An aspartate at the start of a helix sits within reach of all three CDR loops of the starting nanobody (VHH). It belongs to the target, a head vertex assembly chaperone from unclassified Straboviridae. Every structure and binding outcome described here is predicted by computation, and none is measured.

Target sequence: MTDKISKDQEIIKQAMSNVIQEMLIMLPDNTSHLVYILSLDMTSKGLKVEFNTLSEDRRDELAVHVEKCIMAQLEEITPKPKGIKKWLKLF

Starting nanobody: EVQLVESGGGLVQAGDSLRLSCTASGRTFGIAYAAWFRQAPGKEREFVSVIYRSTGSTDYADSVRGRFSISADSAKNTVYLQMNSLKPEDTAVYYCAVRLREPGNIYYFGEPAAHWGQGTQVTVSS

Structure prediction before any mutation:
């Protein structure tokens, strides 16, 4: 029942399920934008994220901050701090 | 996929200017933003500047604000970094990076999703 691959997948699923899906993002011009995470999936190409926002003209700028927020949340609950710290900086 | 080629690095004196170029080829249609990073010997890679495709908005690290300027020429798929008033502390390998957006407002985050050039050396002597 418990193999290493299954346990690793379960840890990742728990971490992803704990990501807060409603975010209020402050951009450098001091404007605030609401973001809703619609889906979150670990893939070979990276963490696949779809999010919704009313601020469509700022979507790509918001994506930078959404990435940082998600990675910070995952770092907090992932048990490998050295890897997460480096992973977060590259994001 | 997307390939990035930086150029324009070199050896200059303090106070000089340089302009770096980053030309994208391949799948360029989905580029959401382009950024410059730099890495000095013995230091971690650090953010320098970013330009967002949809708005043309820009941002800069505090250490270069007012001296460096990022711009884009979408007809050439090229992003530029104009570096003025160069200091020895600006000595580093400069990297261009892009992030893609997929149809349906989907992004891929994390290191596998980032696309990097090979870098160009900038050396500023006293």

Numbering is sequential along each chain and follows no antibody scheme. The aspartate is target Asp60, on a helix that also presents Glu61, Ala63, Val64 and Glu67. The binder's CDR3 lies against this helix and forms backbone hydrogen bonds with target Leu47 and Val49 in a neighbouring strand.

## Thr55Ser and Tyr108Asn

In the binder, Thr55 of CDR2 grazes target Asp57 and Arg58, while Tyr108 of CDR3 rests on target Lys45 and Lys48. With Thr55Ser and Tyr108Asn, computed binding goes down sharply. No reliable pose emerges. Losing the ring that covers the lysines is a plausible cause, although the changes are not separated.

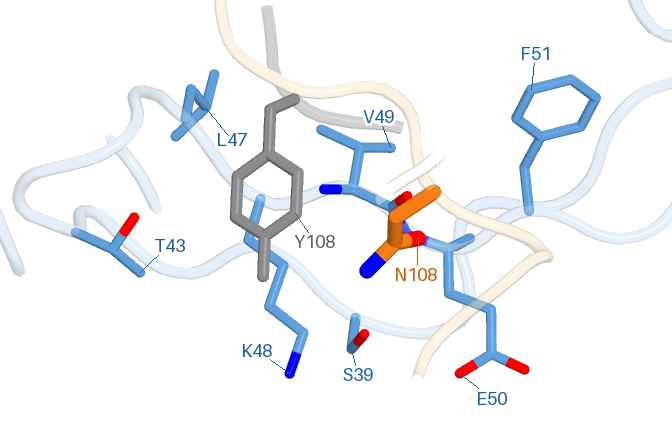
Tyr108Asn is overlaid on the earlier pose, with the old side chain gray, the new one orange and target residues, including Thr43 and Lys48, blue. Dashes in these pictures mark polar contacts in a single prediction; the discussion ignores those that don't recur across predictions.

## Tyr107Leu

Binder Tyr107 in CDR3 pairs its backbone with target Val49, lies against Phe51, Arg59 and Ala63, and hydrogen-bonds to Asp60. Tyr107Leu comes out far behind in the prediction and cannot be placed with confidence. Leucine is hydrophobic but lacks the ring and hydroxyl, which suggests that hydrophobicity alone is insufficient here.

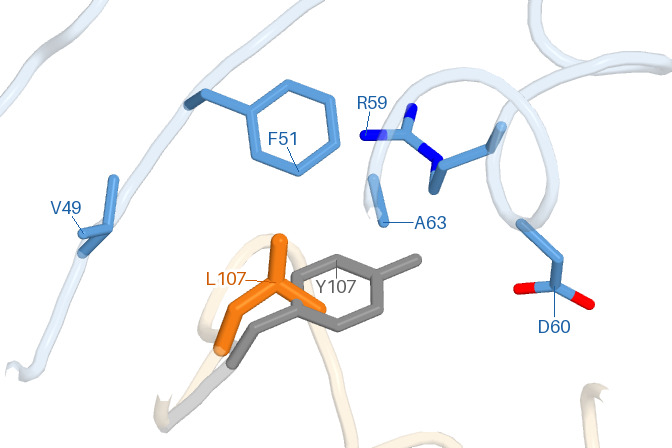
Tyr107Leu is shown among target Val49, Phe51, Arg59, Asp60 and Ala63.

## Ser54Arg and Phe109Ile

Binder Ser54 in CDR2 brushes target Asp57 and Asp60. Phe109 in CDR3 makes a backbone hydrogen bond with target Leu47 and contacts Val49, Ala63, Val66 and Glu67. Ser54Arg with Phe109Ile leaves computed binding about level, and neither is kept.

Arg54 only skims target Glu56 and Asp57. Ile109 retains the backbone bond and exchanges packing on target Ala63 and Val66 for Leu47, Ile70 and Met71, apparently an even trade. Binder Arg101 also loses contact with target Arg59.

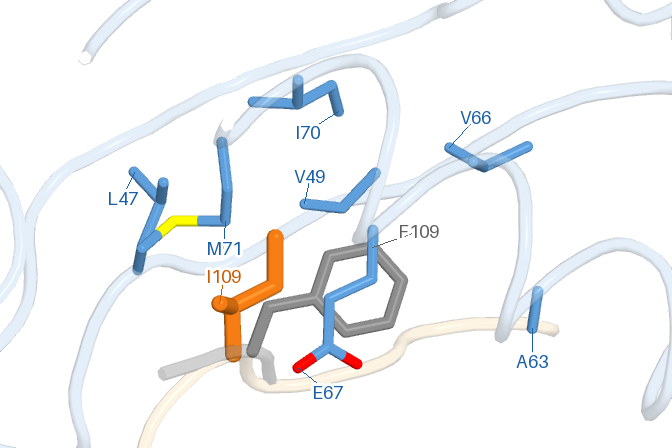
Phe109Ile appears with target Leu47, Val49, Glu67, Ile70 and Met71.

## Gly104Leu and Tyr107Leu

Gly104Leu changes a CDR3 residue that hardly meets target Glu50, and Tyr107Leu again replaces the ring beside target Phe51. By the model, this variant is much less likely to bind, and its pose is uncertain. Tyr107Leu alone suffices for such a drop, so the effect of Gly104Leu is unknown.

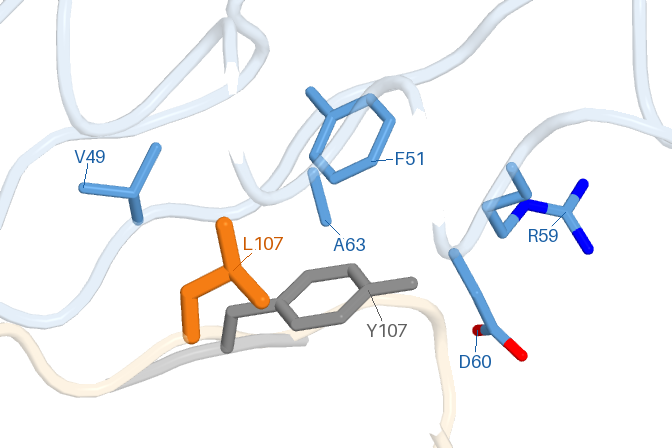
Target Val49, Phe51, Arg59 and Asp60 surround Tyr107Leu.

## Tyr52His and Tyr107Leu

Binder Tyr52 in CDR2 covers target Asp60, Glu61 and Val64, sharing the aspartate with binder Tyr107. Combining Tyr52His with Tyr107Leu sends computed binding far down, with no dependable pose. Histidine does not rescue the leucine change, and its own cost cannot be judged.

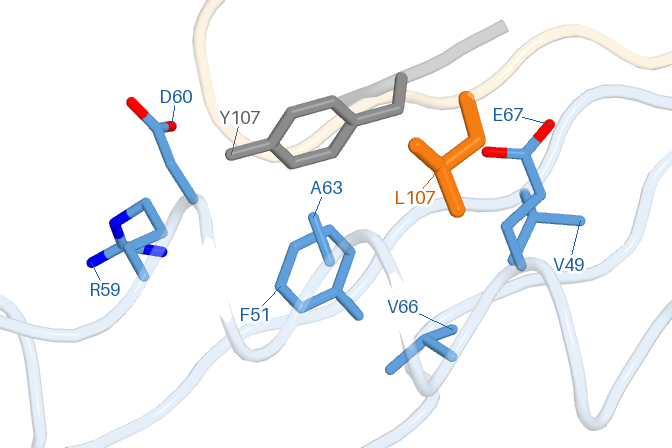
Tyr107Leu is drawn with target Phe51, Arg59, Asp60, Ala63 and Glu67.

## Arg101Glu and Ile106Ala

In CDR3, Arg101 forms a salt bridge with target Asp60 and lies against the similarly charged Arg59, while binder Ile106 contacts target Lys48 and Glu50. The variant with Arg101Glu and Ile106Ala falls far behind in the prediction. Its placement is unresolved. An acid facing target Asp60 could be repelled, and alanine offers less packing surface, so either change may contribute.

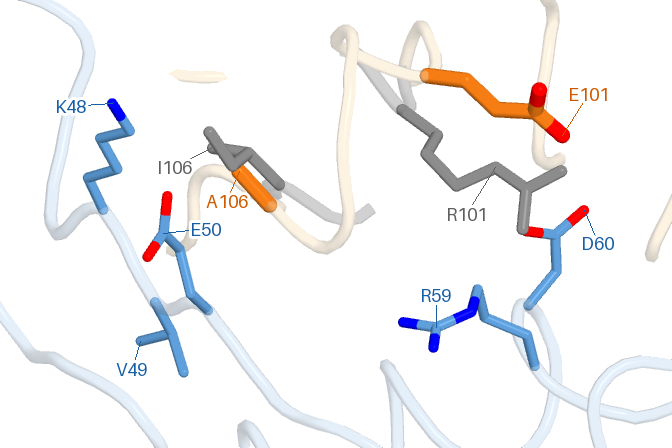
Arg101Glu and Ile106Ala appear with target Lys48, Glu50, Arg59 and Asp60.

## Tyr107Asp

Tyr107Asp puts a short acid in place of the CDR3 ring that touches target Phe51, Arg59 and Ala63. Computed binding drops steeply, and no pose is trustworthy. Aspartate probably leaves the space unfilled while bringing negative charge toward target Asp60. Like leucine, it lacks tyrosine's reach.

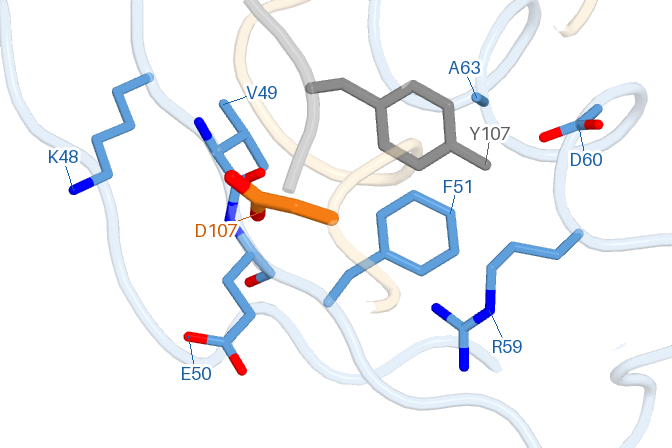
Tyr107Asp is laid onto the earlier pose beside target Phe51, Arg59 and Asp60.

## Phe109Ile

Phe109Ile alone replaces the CDR3 ring between target Val49 and the helix. The prediction is essentially unchanged, and the starting sequence remains the working design. Isoleucine again keeps the backbone bond to target Leu47 and reaches Ile70 and Met71, suggesting that this hydrophobic patch accepts more than one shape.

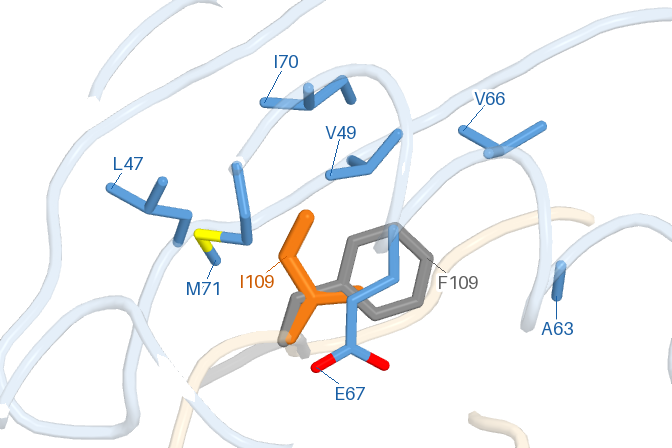
Phe109Ile sits among target Leu47, Val49, Val66, Ile70 and Met71.

## Phe109Gln

Phe109Gln introduces an amide where the binder's ring meets target Val49, Ala63, Val66 and Glu67. The model finds this variant far less likely to bind and gives it no firm pose. Since isoleucine is tolerated, burying a polar group is a likelier explanation than losing aromaticity.

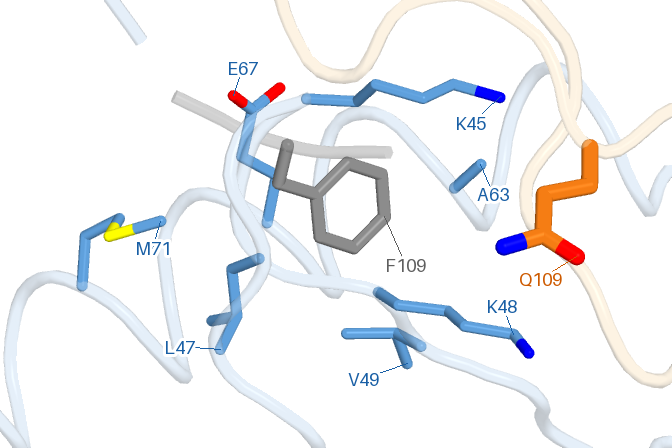
Phe109Gln is superimposed on the earlier pose near target Leu47, Val49, Ala63 and Met71.

## Arg101Tyr

Arg101Tyr replaces the CDR3 arginine that pairs with target Asp60 and leans on Arg59. The variant comes out behind in the prediction, without a reliable pose. Tyrosine cannot form the salt bridge, a loss that seems to outweigh any relief from repulsion by target Arg59.

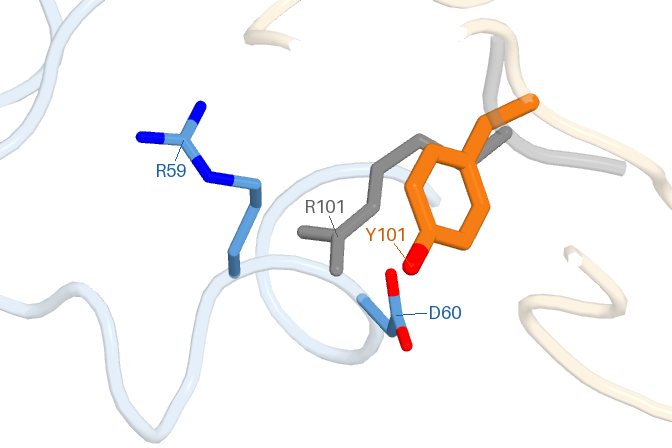
Arg101Tyr is shown beside target Arg59 and Asp60.

## Ser57Arg

Ser57Arg lengthens a CDR2 residue that has only marginal contact with target Glu61. Computed binding goes up, and this variant becomes the working design.

Binder Arg57 lies against target Arg58 despite their shared charge. Elsewhere, binder Phe37 and Pro112 gain contacts with target Phe91 and Trp87, respectively, while binder Asn105 loses its hydrogen bond to target Arg59. Arginines can stack their flat ends, so added packing may explain the gain, though the distant contacts could also matter.

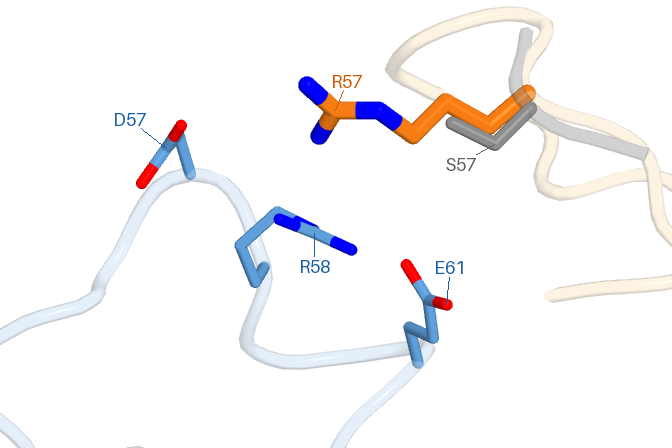
The binder's Ser57Arg appears with target Asp57, Arg58 and Glu61.

## Tyr33Trp and Tyr108Ile

In the working design, Tyr33 of CDR1 touches target Val64 and Phe91, and Tyr108 of CDR3 touches target Thr43, Lys45 and Lys48. Tyr33Trp with Tyr108Ile is much less likely to bind, by the model. No convincing pose results. Both variants lacking Tyr108 fare badly, which hints that its ring matters, but each carries a second change.

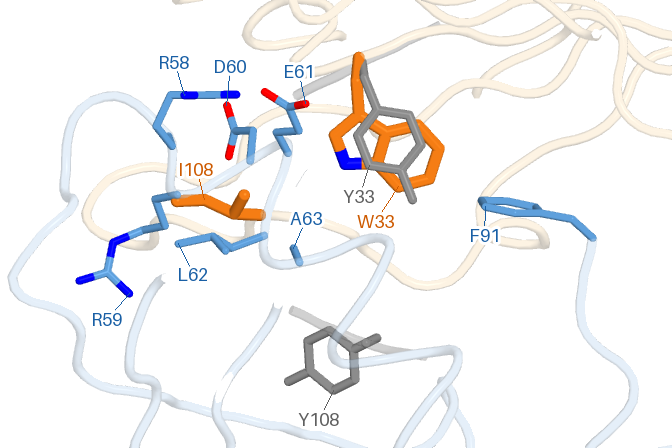
Tyr33Trp and Tyr108Ile are overlaid on the earlier pose, with target Arg58 through Ala63 and Phe91.

## Glu111Asp

Glu111Asp shortens a CDR3 acid that lightly touches target Lys86 and Trp87. It comes out ahead in the prediction and is carried forward. Asp111 has no persistent target contact in this variant, and binder Tyr33 and Phe37 leave target Phe91, as binder Pro112 leaves target Trp87. The contacts do not explain the gain.

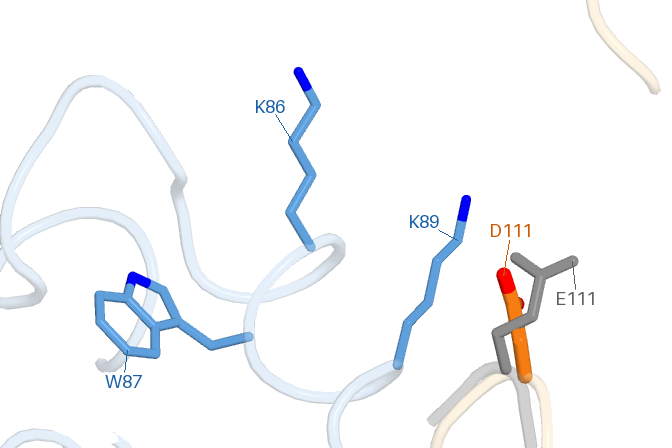
Glu111Asp is drawn with target Lys86, Trp87 and Lys89.

## Ser54Arg and Ala114Phe

Ser54 in CDR2 just reaches target Asp60, while Ala114 in CDR3 has no regular target partner. Ser54Arg with Ala114Phe raises computed binding, and both enter the working design.

Arg54 now forms a salt bridge with target Asp60, whereas Phe114 makes no lasting contact. The bridge is a plausible contributor, and it is absent from the earlier Ser54Arg variant, which comes out level. Neither change is tested alone, however, so the gain belongs to the pair.

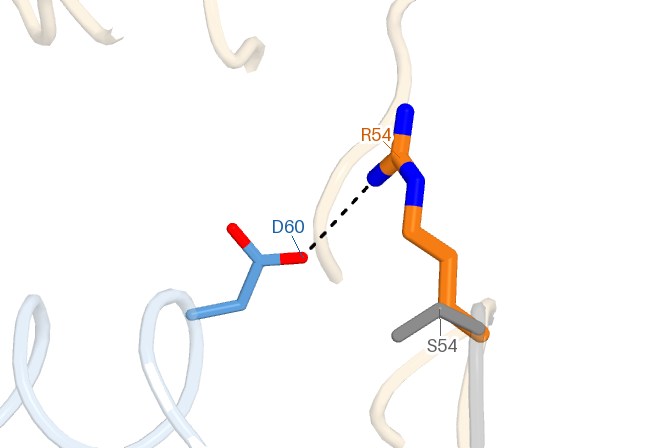
Ser54Arg is shown with target Asp60.

## Tyr33Leu and Arg57Trp

Binder Tyr33 now rests on target Val64, and binder Arg57 on target Arg58. Tyr33Leu with Arg57Trp lands far behind in the prediction.

Trp57 hydrogen-bonds to target Glu61 and contacts Val64, but Leu33 has no stable partner. The binder's framework picks up target Phe91 and its Tyr52 bonds to the backbone of target Asp60, while binder Ala32, Tyr52 and Arg101 lose packing against target Asp60, Glu61 and Arg59, respectively. This suggests a poorer fit along the helix, which either change could cause.

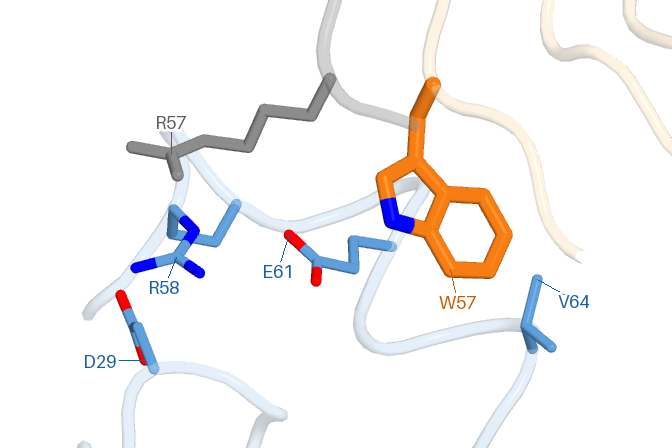
Arg57Trp appears with target Asp29, Arg58, Glu61 and Val64.

## Arg101Ser

Arg101Ser trims the CDR3 side chain that contacts target Arg59 and bridges to Asp60. Computed binding goes down by a large margin, and the change is dropped. Serine holds no consistent target contact. Binder Asn105 regains its hydrogen bond to target Arg59, and binder Arg54 now sits near that same positive charge. As with tyrosine at position 101, the lost salt bridge is the likely cost.

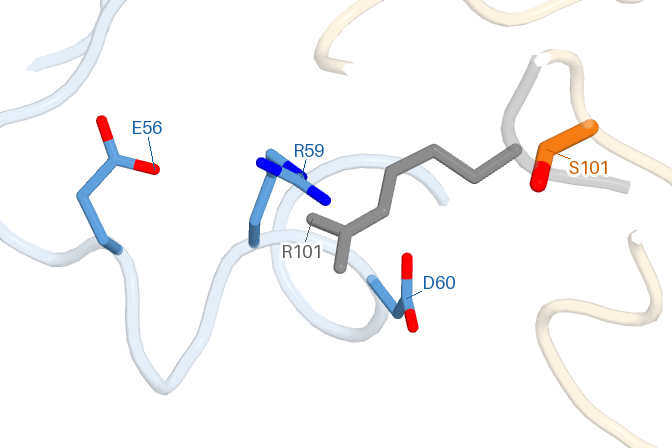
Arg101Ser is drawn beside target Glu56, Arg59 and Asp60.

## What the predictions favor

The best design carries Ser54Arg, Ser57Arg, Glu111Asp and Ala114Phe. It comes out far ahead of the start in the prediction, with a confidently modelled interface.

Final nanobody: EVQLVESGGGLVQAGDSLRLSCTASGRTFGIAYAAWFRQAPGKEREFVSVIYRRTGRTDYADSVRGRFSISADSAKNTVYLQMNSLKPEDTAVYYCAVRLREPGNIYYFGDPAFHWGQGTQVTVSS

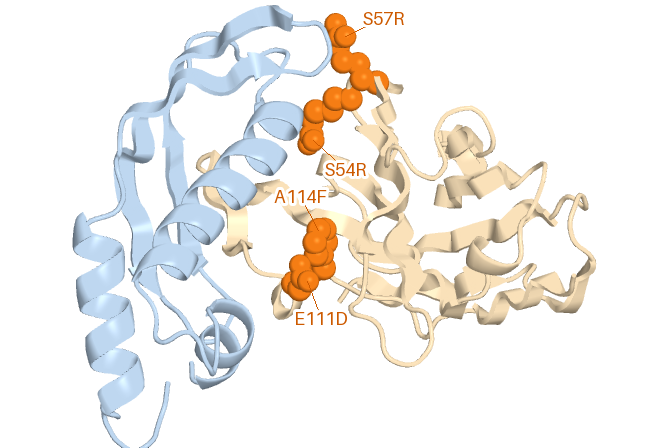
The final complex shows the target in pale blue and the binder in pale orange, with side chains that differ from the start as orange spheres.

The predictions favor a CDR3 that pairs with the target strand at Leu47 and Val49 while filling the space beside the helix. Binder position 107 prefers tyrosine, which both packs and hydrogen-bonds, over leucine or aspartate. Position 109 calls for a hydrophobic side chain, either phenylalanine or isoleucine.

Along the acidic helix, the favored design offers arginines: binder Arg101 and Arg54 meet target Asp60, and the untested binder Arg99 meets target Glu67. Arginine at binder position 57 and aspartate at 111 also improve computed binding, although they end up near target Arg58 and Glu67, so a nearby like charge is not sufficient reason to remove a residue. The predictions argue against replacing binder Tyr107 or Arg101, making position 109 polar and, less certainly, disturbing binder Tyr33 or Tyr108.